The target was the mitochondrial 10 kDa heat shock protein.

Target sequence: MATKLKSAKSIVPLLDRILVQRIKADTKTASGIFLPEKSVEKLSEGRVISVGKGGYNKEGKLAQPSVAVGDRVLLPAYGGSNIKVGEEEYSLYRDHELLAIIKE

Starting nanobody, numbered sequentially: QVQLVESGGGLVQAGGSLRLSCAASGFTVSDSQVWWYRQAPGKEREWVAAIFSSEDEIWYADSVKGRFTISRDNAKNTVYLQMNSLKPEDTAVYYCNVDRRNGSSPFRSYWGQGTQVTVSA

Predicted structure:
Amino acid sequence: MATKLKSAKSIVPLLDRILVQRIKADTKTASGIFLPEKSVEKLSEGRVISVGKGGYNKEGKLAQPSVAVGDRVLLPAYGGSNIKVGEEEYSLYRDHELLAIIKE
Amino acid sequence: QVQLVESGGGLVQAGGSLRLSCAASGFTVSDSQVWWYRQAPGKEREWVAAIFSSEDEIWYADSVKGRFTISRDNAKNTVYLQMNSLKPEDTAVYYCNVDRRNGSSPFRSYWGQGTQVTVSA
């Protein structure tokens, strides 16, 4: 039986994983960056809901995630793992899969 | 139609308290993800607190945990940020933001105009 999660707090991203929720992309960001219409159709934006502790590099040191809770981020056209929480859908990404932080 | 109006900012001495309000119209706050952010002059906007549709989904930035409390009054369609033990580092324009679904995913994001909080040493 599929388990229905009640809260996004039930998802604790491991390592360098980032939990995001997709938001509608603009053709022009709040910072004034203009996105061509073709790239808007292929790329999505997200809001970072939760971040993991970071990943370990090959020297064994903890590398902090590149994003923080509340950041608006540019997402790749493909990838990510989708998760339902109640009636809401979230996506998990690895830190390196996120393309950019969008200043608002 | 969607609007957010922040209020409650002002000048306060360190150690003091303020309660910010985010009055919403055009949508229901209990069905939405409401965020508080702040931006000090010359600095990046940073997240402060959030309250989502579930009563269990309240989140705080580490810098404000134990000092700030976010809450919601559904009858007034308003989200509050109670700020206690204020420090000069809390000086900023405070913004509320809503991410809400209009039908199906993905969400849409809306911002208020902000309210100034100034904490004197």

All structures and effects on binding were computed, not measured, and may be mistaken.

## Candidate 1

The starting nanobody, the first reference, received the CDR3 mutations Asp99→Glu and Asn102→Asp. Asp99 had formed a salt bridge with target Arg47, while Asn102 had no stable partner. Predicted affinity fell sharply. No reliable binding pose emerged, so neither the longer acid nor the added charge could be singled out.

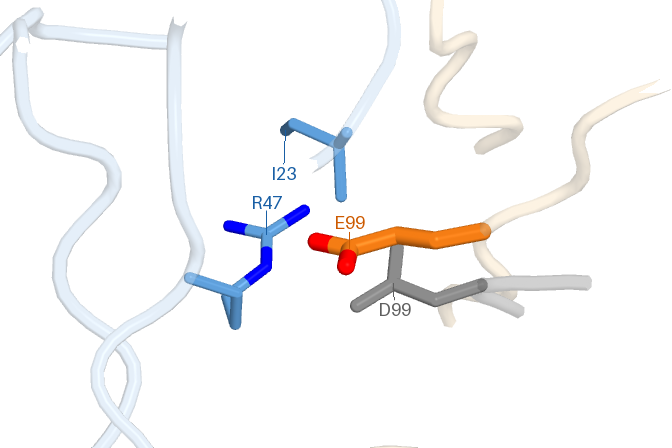
Asp99→Glu overlaid on the reference pose near Ile23 and Arg47, with the old side chain gray, the new one orange and target residues blue. Here and below, any dashes link polar atoms that lie close in one sampled model; the text follows the consensus of the predictions, so the two can differ.

## Candidate 2

Arg101→Lys and Phe107→Leu also lay in CDR3. Arg101 had bonded to target Glu88 and the Glu87 backbone. Phe107 had rested against target Gln21, Ile23 and Glu88, pairing backbones with Arg22 and Lys24. Predicted affinity was essentially unchanged, and the reference stayed. Lys101 found no lasting partner and Leu107 kept only Ile23, so the lost contacts appeared dispensable or offset.

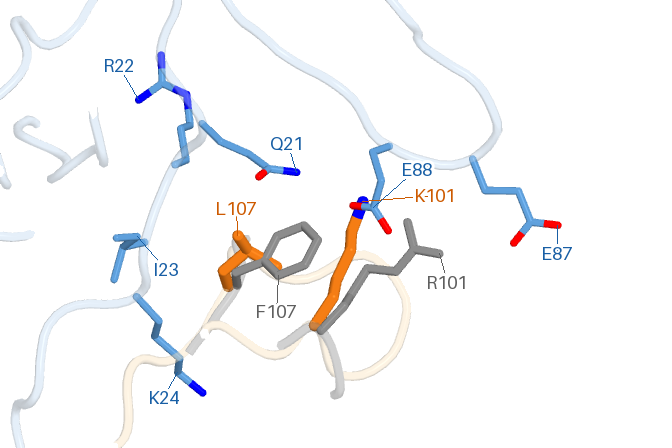
Phe107→Leu and Arg101→Lys with target Gln21 to Lys24, Glu87 and Glu88.

## Candidate 3

Phe107→Leu was combined with Ser53→Ala and Asp56→Asn in CDR2. Ser53 had made no regular contact, and the Asp56 backbone had hydrogen-bonded to target Lys9. Predicted affinity rose, making this the new reference. Leu107 lay against target Gln21 and Ile23 and preserved the backbone pairing, Ala53 remained free, and Asn56 only grazed Lys9. With no contact gained, the cause was unclear.

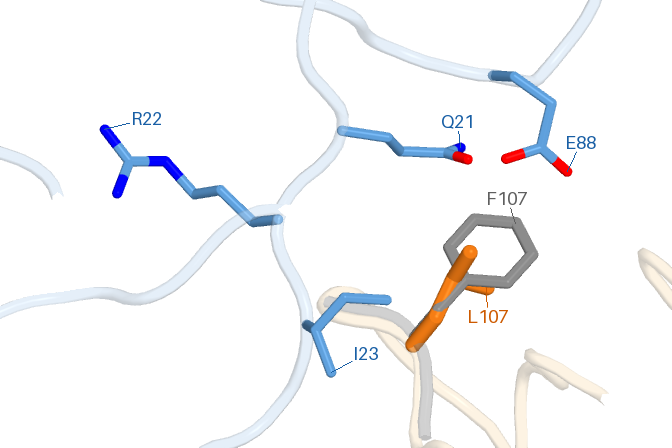
Phe107→Leu with target Gln21, Arg22, Ile23 and Glu88.

## Candidate 4

Ser54→Thr altered a CDR2 residue without a stable partner, and Leu107→Phe restored the ring beside target Gln21 and Ile23. Predicted affinity was lower than the reference's. Thr54 stayed unengaged, while Phe107 kept the backbone pairing and reached target Glu88 again. A compact aliphatic side chain may have suited this site better, although Thr54 could have contributed.

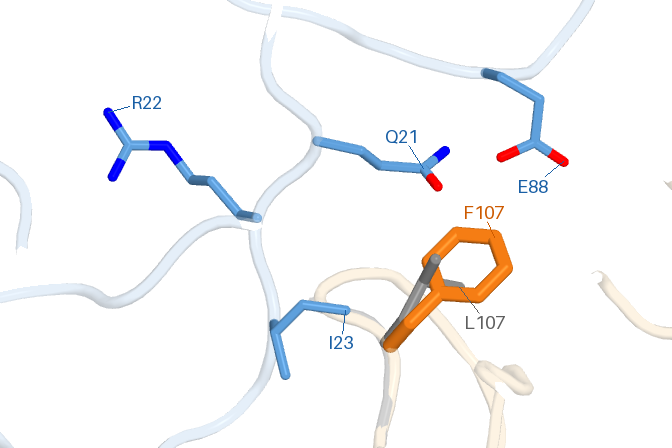
Leu107→Phe with target Gln21, Arg22, Ile23 and Glu88.

## Candidate 5

Asn56→Asp reverted the residue grazing target Lys9, and Leu107→Met replaced the side chain lying on target Gln21 and Ile23. The pair was predicted to be damaging. Asp56 had no persistent contact, and Met107 kept Gln21 and the backbone pairing but lost Ile23. Branched leucine may have fitted this surface better than flexible methionine, though the mutations were not separated.

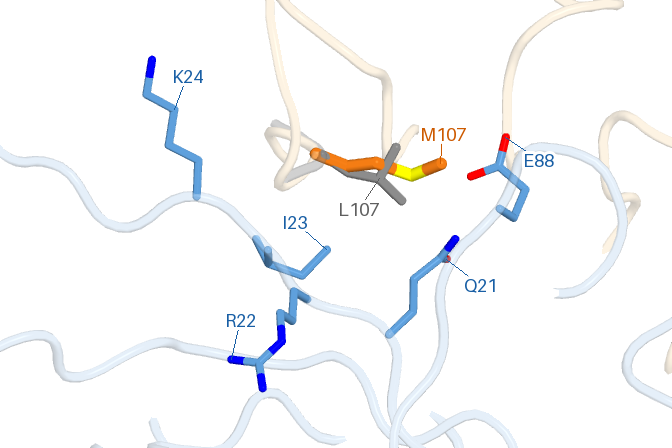
Leu107→Met with target Gln21 to Lys24 and Glu88.

## Candidate 6

Ser54→Asn, at the unengaged CDR2 position, accompanied Asp99→Arg. Asp99 had touched target Ile23 and formed the Arg47 salt bridge. Predicted affinity fell steeply. In a shifted pose, Arg99 paired with target Glu45 but approached the like-charged Arg72, while Asn54 brushed Glu87 and Glu88. Binder Arg101 lost its salt bridge to target Glu88. Reversing the charge facing Arg47 was the likely cause.

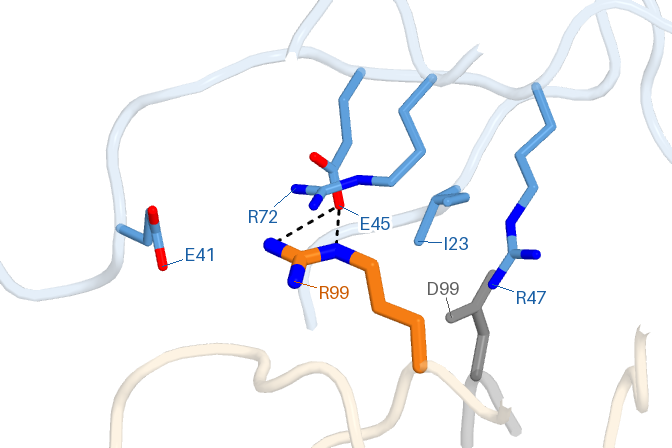
Asp99→Arg with target Ile23, Glu45, Arg47 and Arg72, the reference overlaid on the candidate's pose.

## Candidate 7

Gln33→Thr and Trp35→Gln changed CDR1. Gln33 had hydrogen-bonded to target Gln21, and Trp35 had covered target Arg47, Ile49, Val69 and Gly70. Predicted affinity was far lower, and no pose could be assigned with confidence. Glutamine probably could not replace the broad indole face on this largely nonpolar patch, and threonine may have been too short to reach Gln21.

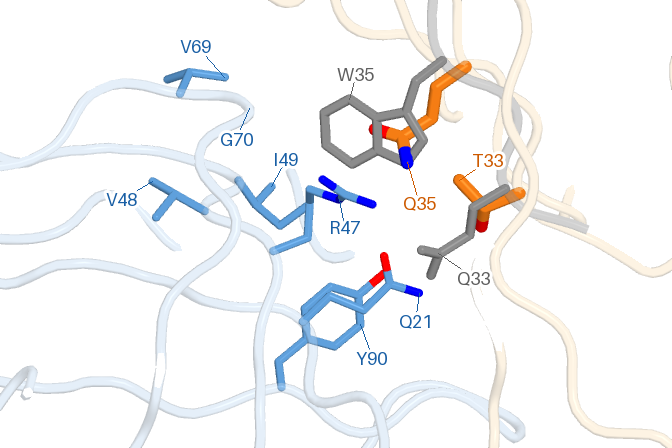
Trp35→Gln and Gln33→Thr with target Gln21, Arg47, Ile49, Val69 and Gly70.

## Candidate 8

In CDR3, Asn97→Asp changed a residue lightly touching target Arg47, and Arg101→His changed the salt-bridge partner of target Glu88. These mutations were predicted to be severely damaging. The model gave no dependable pose. Short, mostly neutral histidine would substitute poorly for arginine, but a cost from the new charge at 97 was also possible.

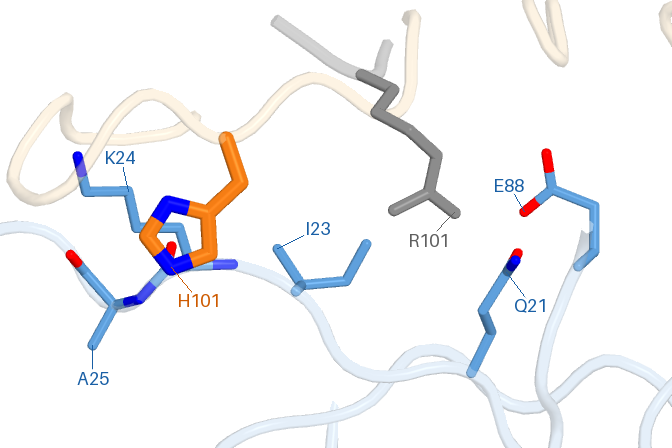
Arg101→His overlaid on the reference pose near target Gln21, Ile23, Lys24 and Glu88.

## Candidate 9

Trp35→Ser, at the target's Arg47 and Ile49 patch, was joined by Glu57→Tyr and Trp59→Phe in CDR2. Glu57 had contacted target Ser7 and hydrogen-bonded to the Ala8 backbone, while Trp59 had leaned on Ala8 and Lys9. Predicted affinity fell a long way, leaving no trustworthy pose. Removing Trp35 was again a plausible cause, though the CDR2 contacts may also have suffered.

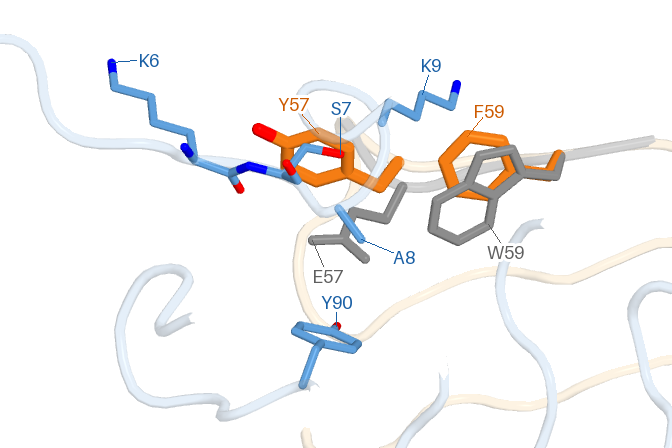
Glu57→Tyr and Trp59→Phe overlaid on the reference pose near target Lys6 to Lys9 and Tyr90.

## Candidate 10

Gln33→Asn shortened the amide bonded to target Gln21, and Asp99→Glu lengthened the acid paired with target Arg47. The combination was predicted to be advantageous and became the reference. Asn33 kept the hydrogen bond. Glu99 retained the salt bridge and the Ile23 contact and also packed against Arg47, perhaps through its extra methylene. Candidate 1's loss therefore probably reflected Asn102→Asp or the different background.

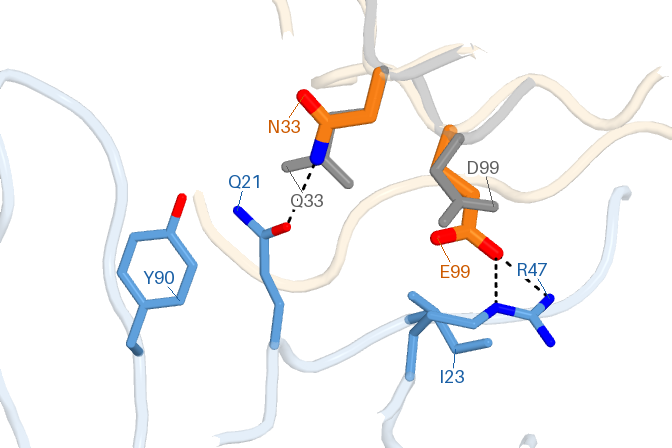
Asp99→Glu and Gln33→Asn with target Gln21, Ile23, Arg47 and Tyr90.

## Candidate 11

Arg101→Lys, opposite target Glu88, was paired with Pro106→Asp. The proline had sat against target Arg22, Ile23 and Lys24. The mutations were predicted to be tolerated, without gain, and were not kept. Lys101 hydrogen-bonded to the target's Glu87 backbone instead, and Asp106 touched Arg22 and Lys24 but not Ile23. Those basic neighbors may have made an acid acceptable.

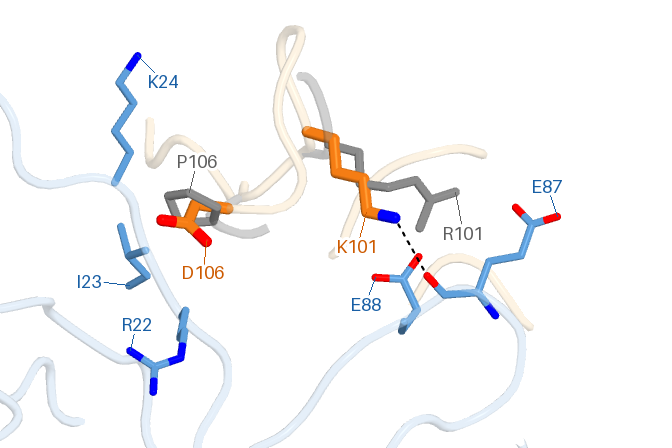
Pro106→Asp and Arg101→Lys with target Arg22 to Lys24, Glu87 and Glu88.

## Candidate 12

Asn33→Gln and Leu107→Met altered residues contacting target Gln21, and Ser109→Tyr was added in CDR3. Ser109 had hydrogen-bonded to target Arg47 and paired backbones with Lys24 and Asp26. Predicted affinity was much lower, with no credible pose. Since Gln33 and Met107 had each allowed a pose before, suspicion fell on the bulky tyrosine.

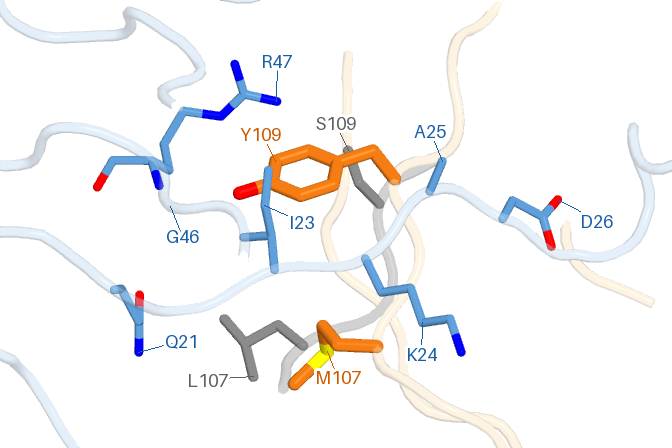
Ser109→Tyr and Leu107→Met overlaid on the reference pose near target Gln21, Ile23 to Asp26 and Arg47.

## Candidate 13

Ser105→Ala, Arg108→Ala and Ser109→Ile made CDR3 less polar. Ser105 had skimmed target Arg22 and Glu89, Arg108 had lain against the like-charged Lys24, and Ser109 had bonded to Lys24, Asp26 and Arg47. Predicted affinity fell. Ala105 lost contact, Ala108 scarcely reached Lys24, and Ile109 packed against Ile23 and Lys24 without serine's hydrogen bonds. Binder Leu107 also lost its backbone pairing, which probably outweighed any relief of repulsion.

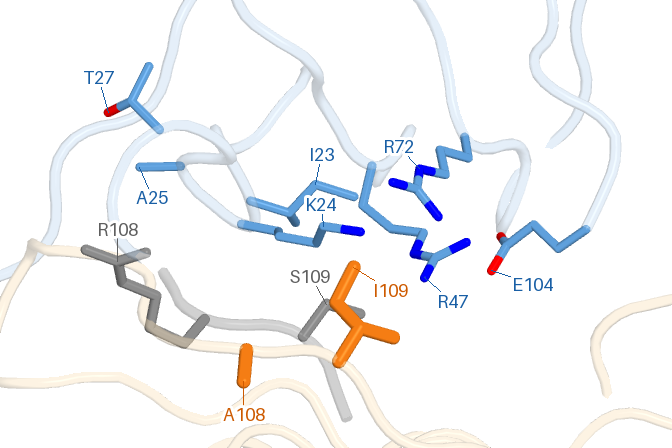
Ser109→Ile and Arg108→Ala with target Ile23, Lys24, Arg47 and Arg72.

## Candidate 14

Ile58→Thr changed a CDR2 residue whose backbone bonded to target Lys9, and Ser109→Tyr replaced the serine bonded to Lys24, Asp26 and Arg47. The pair was predicted to be highly damaging. Thr58 kept its bond, but the pose moved, and Tyr109 instead packed against and hydrogen-bonded to target Arg72. The ring apparently did not fit the serine's site.

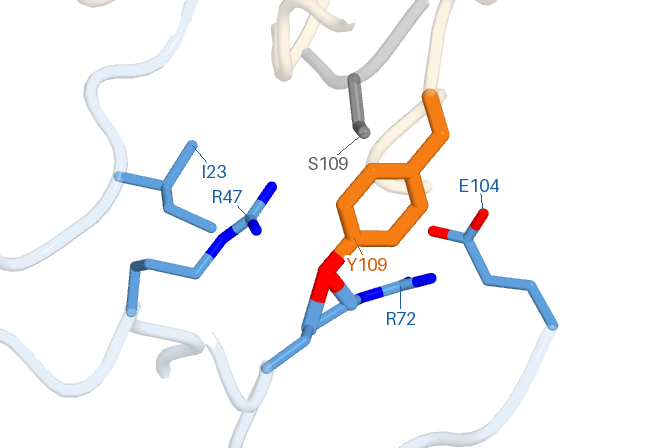
Ser109→Tyr with target Ile23, Arg47, Arg72 and Glu104, the reference overlaid on the candidate's pose.

## Candidate 15

Ile58→Thr, beside target Lys9, was combined with Phe52→Leu, at a CDR2 position that had packed against target Ile49. Predicted affinity was higher, and this candidate became the reference. Thr58 held its backbone bond, while Leu52 only lightly touched target Ala8, Ile49 and Tyr90. Binder Trp35, Glu57 and Trp59 gained contacts with target Val69, the Lys9 backbone and Ser50, respectively. Smaller side chains may have let these neighbors settle, although neither mutation was tested alone.

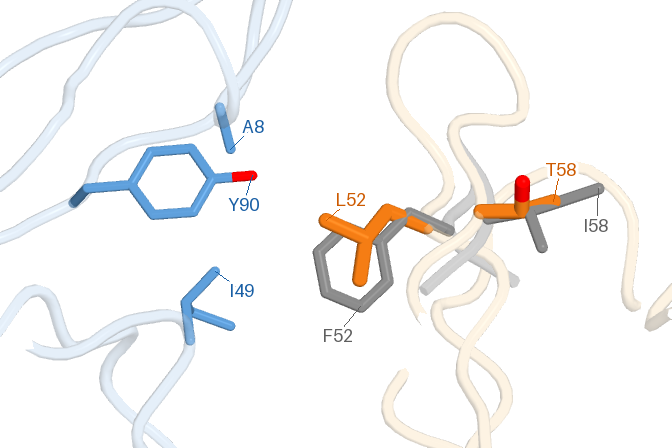
Phe52→Leu and Ile58→Thr with target Ala8, Ile49 and Tyr90.

## Candidate 16

Glu99→Gln neutralized the acid paired with target Arg47, and Ser109→Gly removed the hydroxyl bonded to the same arginine. Predicted affinity fell drastically. Gln99 made only faint contacts with Arg47 and target Gln21 to Ile23, and Gly109 disengaged, losing even its backbone bond to target Lys24. The simultaneous loss of both interactions with Arg47 was a likely explanation.

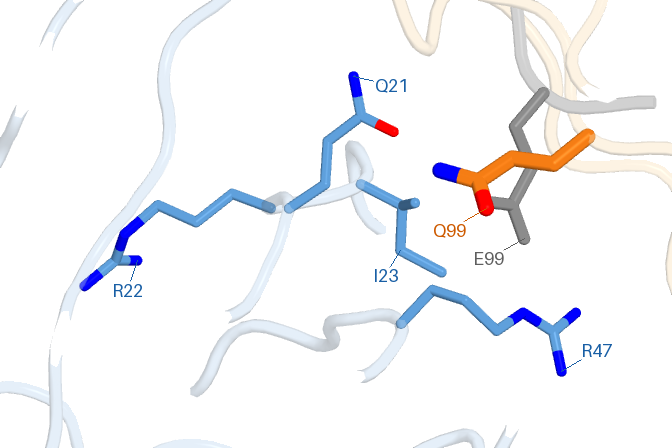
Glu99→Gln with target Gln21, Arg22, Ile23 and Arg47.

## Candidate 17

The mutations were Glu57→Leu, Asn97→His and Pro106→Met. Glu57 had hydrogen-bonded to target Ser7 and the Ala8 and Lys9 backbone, Asn97 had grazed Arg47, and Pro106 had rested on Arg22 to Lys24. Predicted affinity was substantially lower. Leu57 kept only packing against Lys9, and Met106 lost Arg22. His97 gained a hydrogen bond to Arg47, apparently too little to replace the bonds that nonpolar leucine could not make.

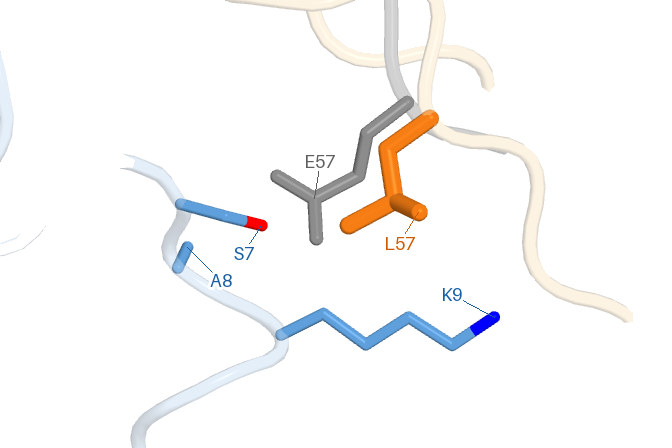
Glu57→Leu with target Ser7, Ala8 and Lys9.

## Candidate 18

Ser54→Trp, Arg108→Tyr and Ser109→Tyr introduced aromatic rings. Ser54 had brushed target Lys6, Ala8, Glu88 and Tyr90, Arg108 had touched Lys24, and Ser109 had bonded to Lys24 and Arg47. Predicted affinity fell, so the reference stood. Trp54 bonded to the target's Lys6 backbone and contacted Gly86 and Glu88, Tyr108 disengaged, and Tyr109 lay against Ile23 and Arg72. The new packing probably did not repay the hydrogen bonds lost at 109 and 57.

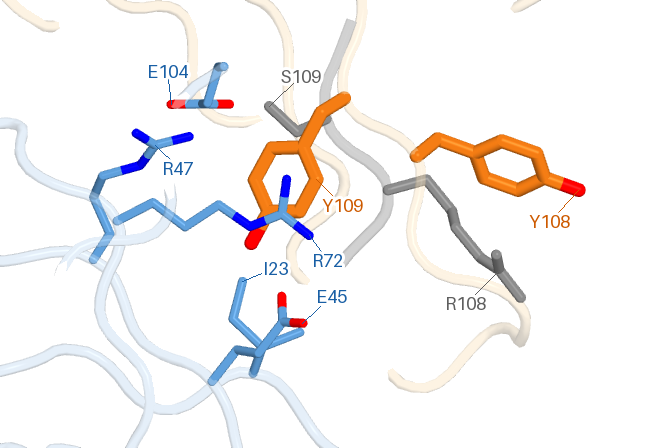
Ser109→Tyr and Arg108→Tyr with target Ile23, Glu45, Arg47 and Arg72, the reference overlaid on the candidate's pose.

## Best design and target preferences

Candidate 15 was the best overall, with a confidently modelled interface and a predicted affinity far higher than the starting nanobody's. It carried Gln33→Asn, Phe52→Leu, Ser53→Ala, Asp56→Asn, Ile58→Thr, Asp99→Glu and Phe107→Leu.

Final sequence: QVQLVESGGGLVQAGGSLRLSCAASGFTVSDSNVWWYRQAPGKEREWVAAILASENETWYADSVKGRFTISRDNAKNTVYLQMNSLKPEDTAVYYCNVERRNGSSPLRSYWGQGTQVTVSA

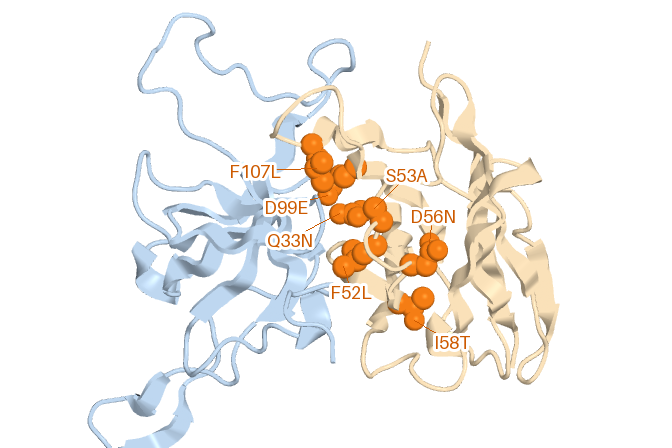
The final complex, with the target pale blue, the binder pale orange and side chains that differ from the start as orange spheres.

Because mutations came in groups, preferences at single positions remained inferences. Around target Arg47, the predictions favored an acid at binder position 99, a small hydrogen-bonding serine at 109, and Trp35 spanning the adjoining Ile49, Val69 and Gly70. Along target Gln21 to Lys24, they favored an amide at 33 and leucine at 107 with its backbone pairing intact. Target Ser7 to Lys9 suited the hydrogen-bond acceptor Glu57, supported by Thr58 and Trp59, with leucine nearby at 52. Framework residues Tyr37, Glu44, Trp47 and Trp111 contacted target Arg47, Lys103, Val69 and Glu104, respectively, but were never varied.

There was some latitude for lysine at binder position 101 and aspartate at 106. The predictions argued against neutralizing or reversing the charge at 99, shrinking Trp35, replacing Glu57 with a hydrophobic or aromatic residue, and putting a bulky side chain or glycine at 109.